# Nanobody variants against an acyl carrier protein

The target is an acyl carrier protein from Actinomycetes: MNTPWDSRFEALVMRHVELGRDGGLRPDDDLLSHGLDSIAIVELVVSLEETYGIEIPDERLSQQSFTTPGVLWSVVSGLLRPETSREGVA

The starting nanobody, numbered sequentially along its chain: QVQLVESGGGVVQPGRSLRLSCAASGFTGRSLFMGWYRQAPGKQRELVASIHEDDGNIYYADSVKGRFTISRDNSKNTMYLQMNSLKPEDTAVYYCAKLSFLGGPGLRLVWGQGTQVTVSS

Predicted starting complex, target first:
């Protein structure tokens, strides 16, 4: 596994996109072109907050935040406790 | 400054109606989503109803279909939730949410402060 996130993040994002290939989520996948529509974005935010026990402030959620899994994970991981963020990084 | 302000919550008996309003201000870009979430104590936020702005599709949660109606008045920048036949299970804080461009490349999810709806005898 060579992604910065754990399987929970990957499962949540993958519920809302259709990448059209085998294999897991990559940091530079284009989420907006693969099905992450407006309802999916809002649902993904709510799910991430519940799963990781975080509250994402409005200023951390911008267009850039939803472009790729890498950028989205950087927002989420920046709000975690330090011990949790090590689980997904090699 | 972008802002969403909910109003119209209150305490009502089962079977009664309420209308929630969500007034938007400061938004200068294209809207992609407006909707209502609710959260009861100890529960996760759940999507109640929404308007998918780029195609106009409307979504309702199964628990509110036939009882709740979402609508909007673009001249007033206001979204409404008409809640009929209210049940105790509808008791929650109701939040409006908007996903919008902010006059540039920024895409931003904004929440209101919430309005309490309590359905009890």
């Amino acid at each position: 596994m060579n992604t910065p996130w754990d399987s929970r993040f990957e499962a949540l994002v993958m519920r809302h996109v259709e990448l059209g290939r085998d294999g897991g989520l990559r940091p530079d996948d284009d989420l907006l072109s693969h099905g992450l529509d407006s309802i999916a974005i809002v649902e993904l935010v709510v799910s991430l907050e519940e799963t990781y026990g975080i509250e994402i402030p409005d200023e951390r959620l911008s267009q850039q935040s939803f472009t790729t899994p890498g950028v989205l994970w950087s927002v989420v991981s920046g709000l975690l406790r330090p011990e949790t963020s090590r689980e997904g990084v090699a | 400054q972008v802002q969403l302000v909910e109003s119209g919550g209150g305490v009502v008996q089962p079977g009664r109606s309420l209308r929630l309003s969500c007034a938007a201000s400061g938004f200068t870009g294209r809207s992609l989503f407006m909707g209502w979430y609710r959260q009861a104590p100890g529960k996760q936020r759940e999507l109640v109803a929404s308007i998918h702005e780029d195609d106009g599709n409307i979504y309702y949660a199964d628990s509110v279909k036939g009882r709740f109606t979402i609508s909007r008045d673009n001249s007033k920048n206001t979204m409404y939730l008409q809640m009929n036949s209210l049940k105790p299970e509808d008791t929650a804080v109701y939040y409006c949410a908007k996903l919008s461009f902010l006059g540039g490349p920024g895409l931003r999810l904004v929440w209101g402060q919430g309005t309490q709806v309590t359905v009890s005898s």

All structures and binding changes here are computed predictions, not measurements.

Trial 1. Under L99I, the binder's predicted affinity falls sharply. In the parent sequence, Leu99 of the CDR3 loop rests against the target's helical residues Ser38, Ile41 and Val42. The variant has no reliably modelled pose. Isoleucine is just as hydrophobic but branches closer to the backbone, so shape probably matters here. Leu99 stays.

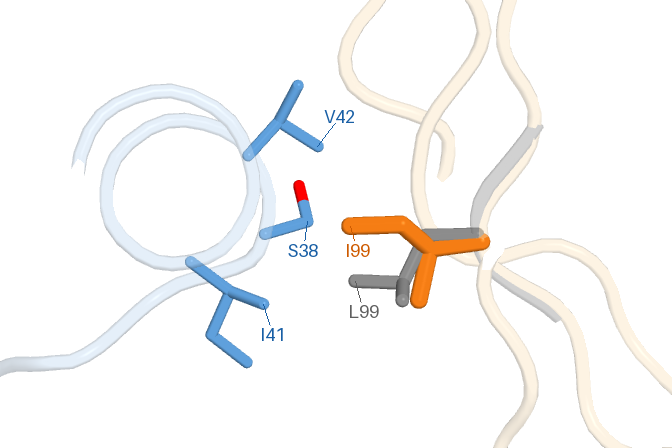
L99I overlaid on the parent's pose, with the old side chain gray, the new one orange, and target Ser38, Ile41 and Val42 blue. Each close-up shows one of several predicted models, with close polar atoms joined by dashes; the discussion ignores those that don't recur across predictions.

Trial 2. For L107S, the predicted outcome is a large loss of affinity. Leu107, also in CDR3, lies against target Ser62 and Gln63. Small, polar serine offers much less surface to bury, which may be why no convincing complex emerges.

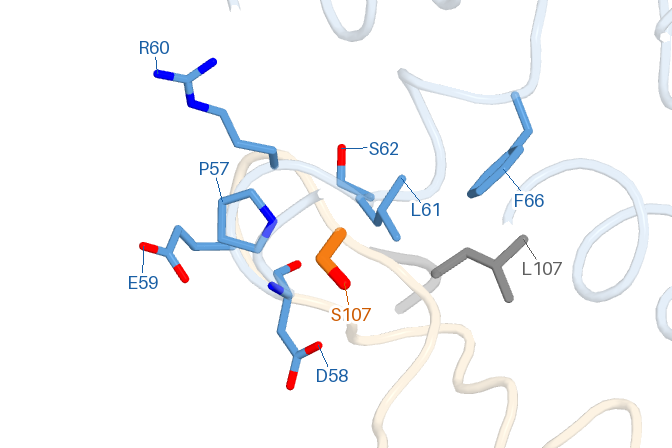
L107S overlaid on the parent's pose, near target Asp58, Leu61, Ser62 and Phe66.

Trial 3. What H52S does to predicted binding is improve it. In CDR2, histidine's contact with target Ile39 gives way to a serine hydrogen bond with target Ser38. Elsewhere, binder Leu107 gains a backbone hydrogen bond to target Leu61, while binder Leu99 loses contact with Ser38. The new bonds plausibly outweigh the lost packing, and H52S joins the parent sequence.

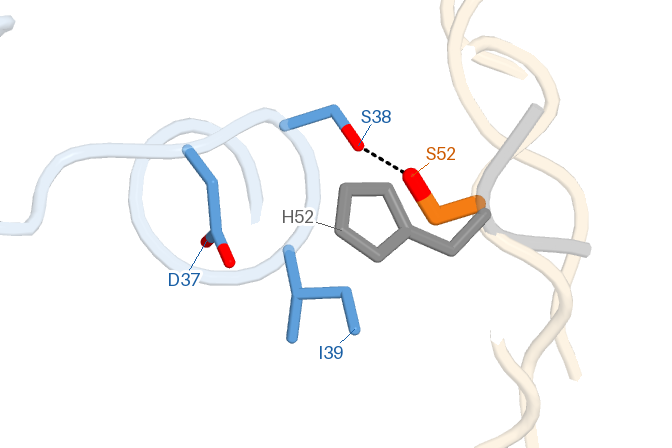
H52S beside target Asp37, Ser38 and Ile39.

Trial 4. Against the parent sequence, L107Q likely loses heavily on binding. Binder Leu107 now sits against target Leu61, Ser62 and Gln63, whereas the variant cannot be placed with confidence. Glutamine could in principle make the same backbone bond, which suggests that leucine's nonpolar side chain is what counts.

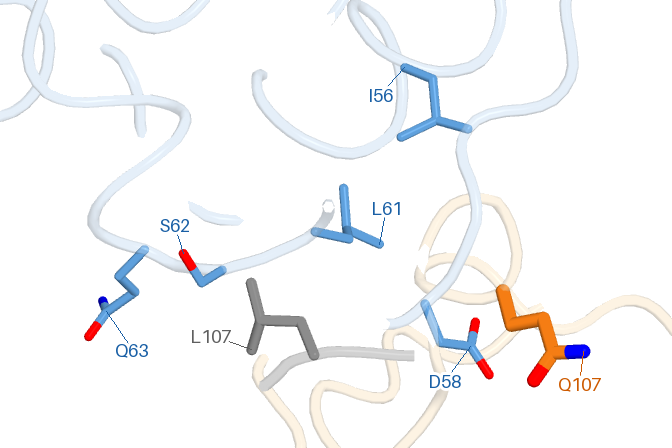
L107Q overlaid on the parent's pose, near target Leu61, Ser62 and Gln63.

Trial 5. The S52M variant looks like a far worse binder than the parent sequence in the model. Methionine lacks the hydroxyl that lets serine bond to target Ser38, and the pose becomes uncertain. A greasy side chain may be a poor match for this polar spot, so Ser52 stays.

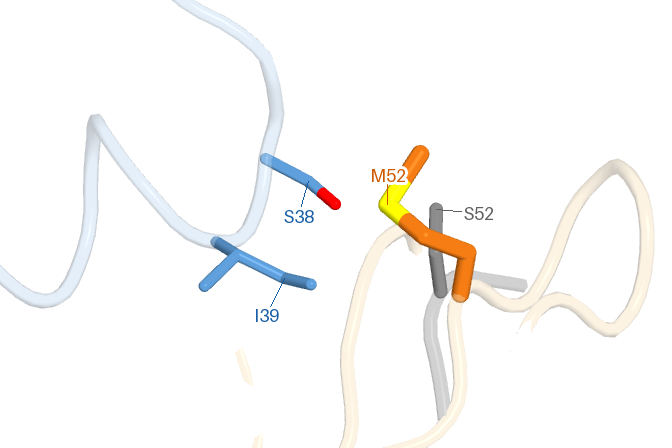
S52M overlaid on the parent's pose, beside target Ser38 and Ile39.

Trial 6. Under P105D, predicted affinity moves upward. Pro105 in CDR3 only grazes target Ser62 and Gln63, while Asp105 makes a backbone-to-backbone hydrogen bond with Gln63. Proline restricts the backbone and has no amide hydrogen to donate, so replacing it may let the loop pair with the target. The change is carried forward.

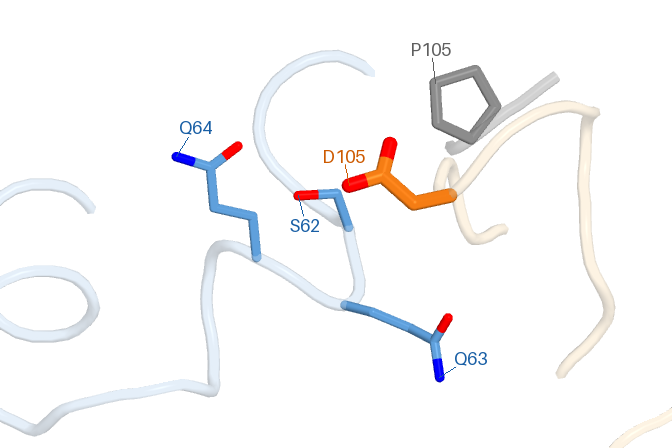
P105D beside target Ser62, Gln63 and Gln64.

Trial 7. For F33S/L102I/L109F, the prediction is a steep loss of affinity. In the parent sequence, Phe33 of CDR1 covers target Ser38, Ile39 and Val42. In CDR3, Leu102 brushes target Asp58, and Leu109 meets target Val42 and Val45. The variant has no dependable pose. Disrupted hydrophobic packing is a likely cause, but no single change can be blamed, and none is kept.

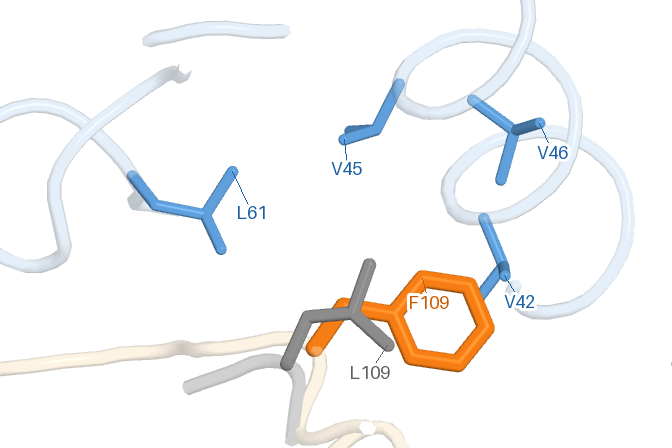
L109F overlaid on the parent's pose, near target Val42, Val45, Val46 and Leu61.

Trial 8. What F33L does to modelled binding is reduce it. Leucine still reaches target Ser38 and Ile39 but loses Val42. The broader aromatic ring seems better able to span this stretch of helix, and Phe33 remains.

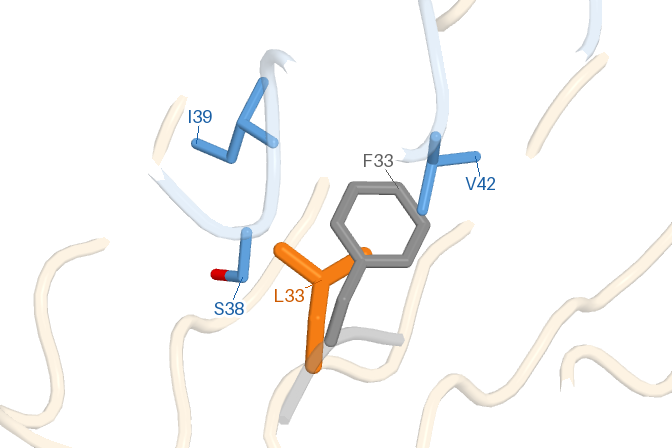
F33L beside target Ser38, Ile39 and Val42.

Trial 9. Against the parent sequence, D54Q is predicted to tie on binding. Asp54 in CDR2 hardly reaches target Ser38, and glutamine makes no lasting contact at all. The position appears peripheral, and the parent sequence is unchanged.

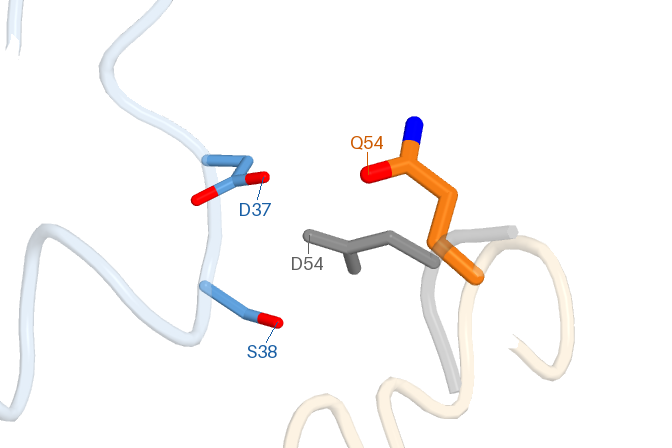
D54Q near target Asp37 and Ser38.

Trial 10. In the model, D105S looks neither better nor worse than the parent sequence. Serine makes the same backbone bond to target Gln63 as aspartate, supporting the idea that the gain in trial 6 comes from replacing proline rather than adding charge. Asp105 is retained.

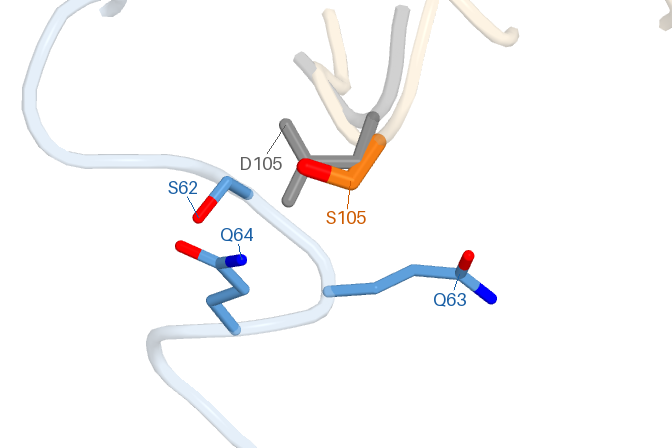
D105S beside target Ser62, Gln63 and Gln64.

Trial 11. Under L107H, computed affinity drops a long way. Leucine's fit against target Leu61, Ser62 and Gln63 gives way to an uncertain pose. Histidine has bulk, but its flat, polar ring is apparently no substitute for a branched hydrocarbon.

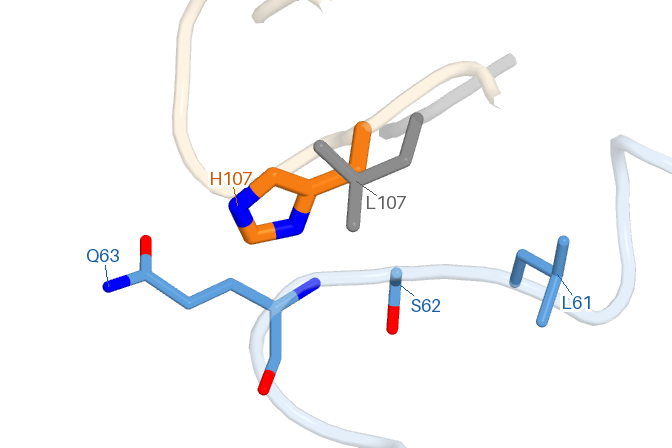
L107H beside target Leu61, Ser62 and Gln63.

Trial 12. For R108W, the expected outcome is a loss of affinity. Arg108 in CDR3 lies against target Asp58 and forms a salt bridge with it. Tryptophan keeps the contact but cannot pair charges, which probably accounts for the decline. Arg108 stays.

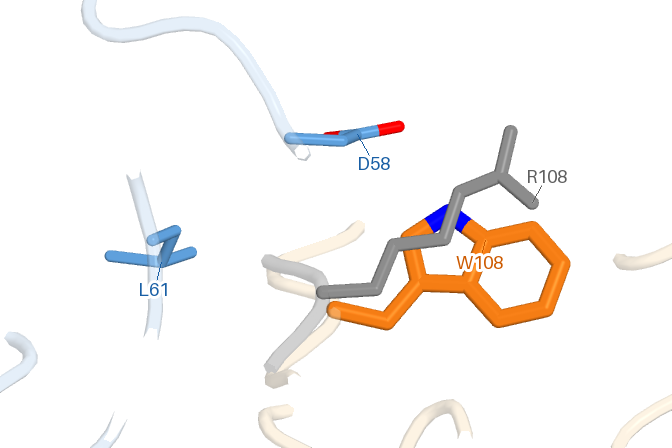
R108W near target Asp58 and Leu61.

Trial 13. What L109W does to predicted binding is reduce it greatly. Binder Leu109 nestles against target Val42 and Val45, but tryptophan yields no trustworthy pose and is dropped. Its large ring may crowd the helix. That would fit trial 7, although phenylalanine is never tested alone here.

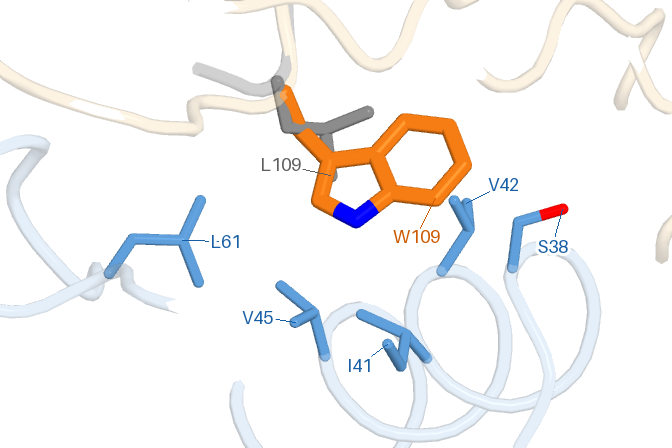
L109W overlaid on the parent's pose, near target Ile41, Val42, Val45 and Leu61.

Trial 14. Against a parent sequence that now carries Ser52 and Asp105, L107S is again predicted to lose badly. Leucine contacts target Leu61, Ser62 and Gln63, while serine leaves the complex unresolved. The backbone bonds gained since trial 2 do not seem to make this side chain dispensable.

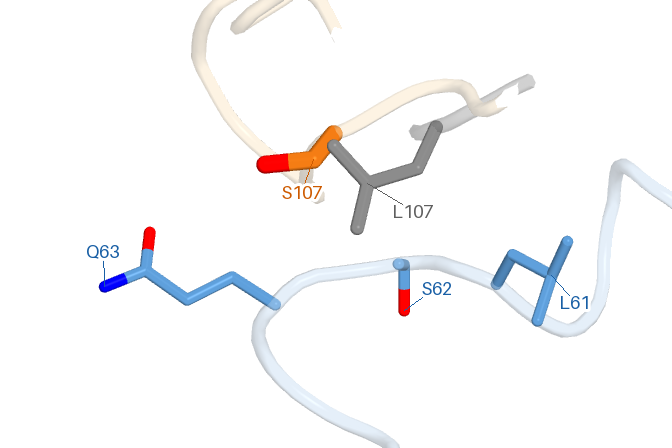
L107S beside target Leu61, Ser62 and Gln63.

Trial 15. The G106R variant looks like a better binder than the parent sequence in the prediction. Gly106 in CDR3 skims target Leu61 and Ser62, and arginine adds equally faint contacts with target Asp58 and Glu59. Attraction to these acidic residues may help, but no salt bridge appears and the contacts do not clearly explain the gain. Arg106 is carried forward.

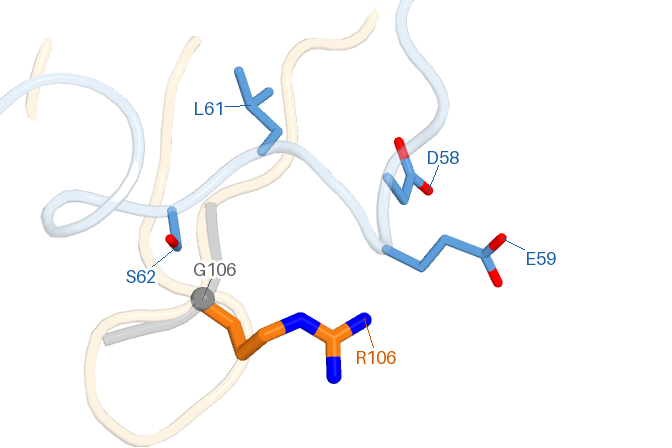
G106R near target Asp58, Glu59, Leu61 and Ser62.

Trial 16. Under S31G/S52R/F101L, predicted affinity rises. Binder Ser52, by now touching target Ile39 as well as bonding to Ser38, becomes an arginine that forms a salt bridge with target Asp37. Position 31 in CDR1 has no stable contact either way, and position 101 in CDR3 keeps its contact with target Gln63. Binder Leu107 also reaches target Phe66, while binder Arg108 loses its salt bridge to Asp58. The credit cannot be divided, and all three changes join the parent sequence.

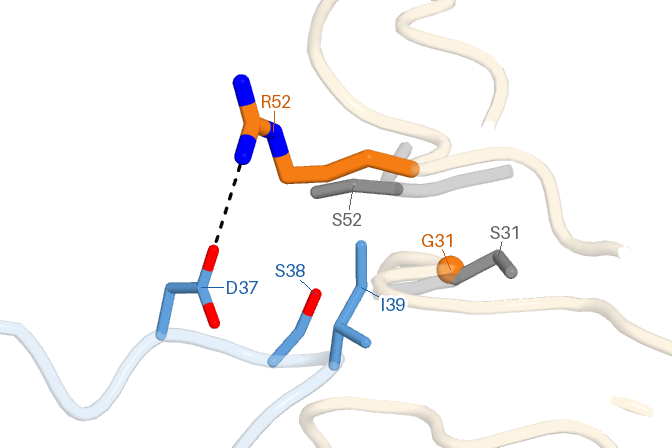
S52R and S31G with target Asp37, Ser38 and Ile39.

Trial 17. For R52D, the predicted outcome is essentially no change in affinity. The salt bridge to target Asp37 is replaced by two negative charges close together, which would normally be costly. The contacts do not explain the tie, and it cautions against crediting that bridge for the previous gain. Arg52 stays.

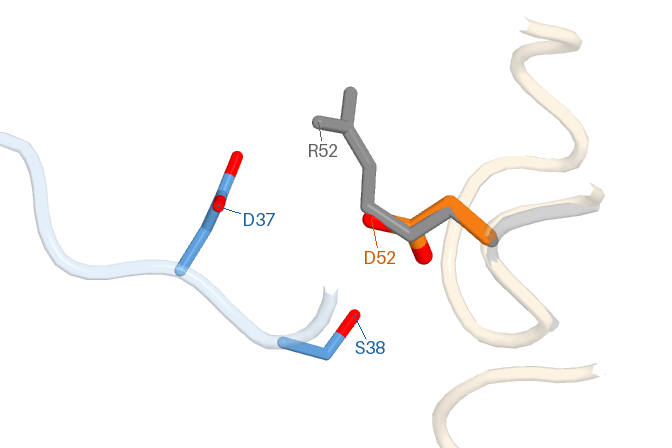
R52D beside target Asp37 and Ser38.

The best design is the variant from trial 16, which carries S31G/H52R/F101L/P105D/G106R relative to the start. It has a confidently modelled interface and is predicted to bind far better than the starting nanobody.

Its sequence: QVQLVESGGGVVQPGRSLRLSCAASGFTGRGLFMGWYRQAPGKQRELVASIREDDGNIYYADSVKGRFTISRDNSKNTMYLQMNSLKPEDTAVYYCAKLSLLGGDRLRLVWGQGTQVTVSS

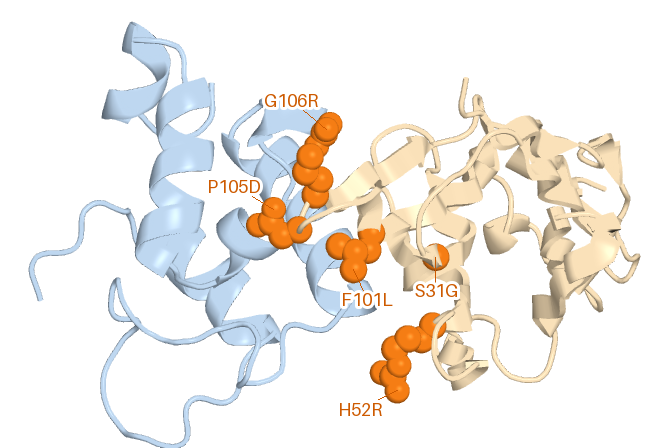
The final complex, with the target pale blue, the binder pale orange and side chains that differ from the start as orange spheres.

The predictions favor well-fitted hydrophobic side chains along the target helix from Ser38 to Val46: phenylalanine at binder position 33 and leucines at 99 and 109. Framework residues Tyr37, Gln44, Leu47 and Trp111 also contact the target, though no trial tests them. Binder Leu107 holds a second patch, formed by target Leu61, Ser62, Gln63 and Phe66, and every polar replacement tried there fares far worse.

Nearby, the model prefers a residue at binder position 105 whose backbone can bond to target Gln63, with aspartate and serine about equal. It also favors arginine at 106 and 108, near the target's acidic Asp58. Position 52 accepts polar side chains of either charge, and 54 seems to matter little. The changes to avoid are polar residues at 107, isoleucine at 99, tryptophan at 108 or 109, methionine at 52 and loss of the aromatic ring at 33.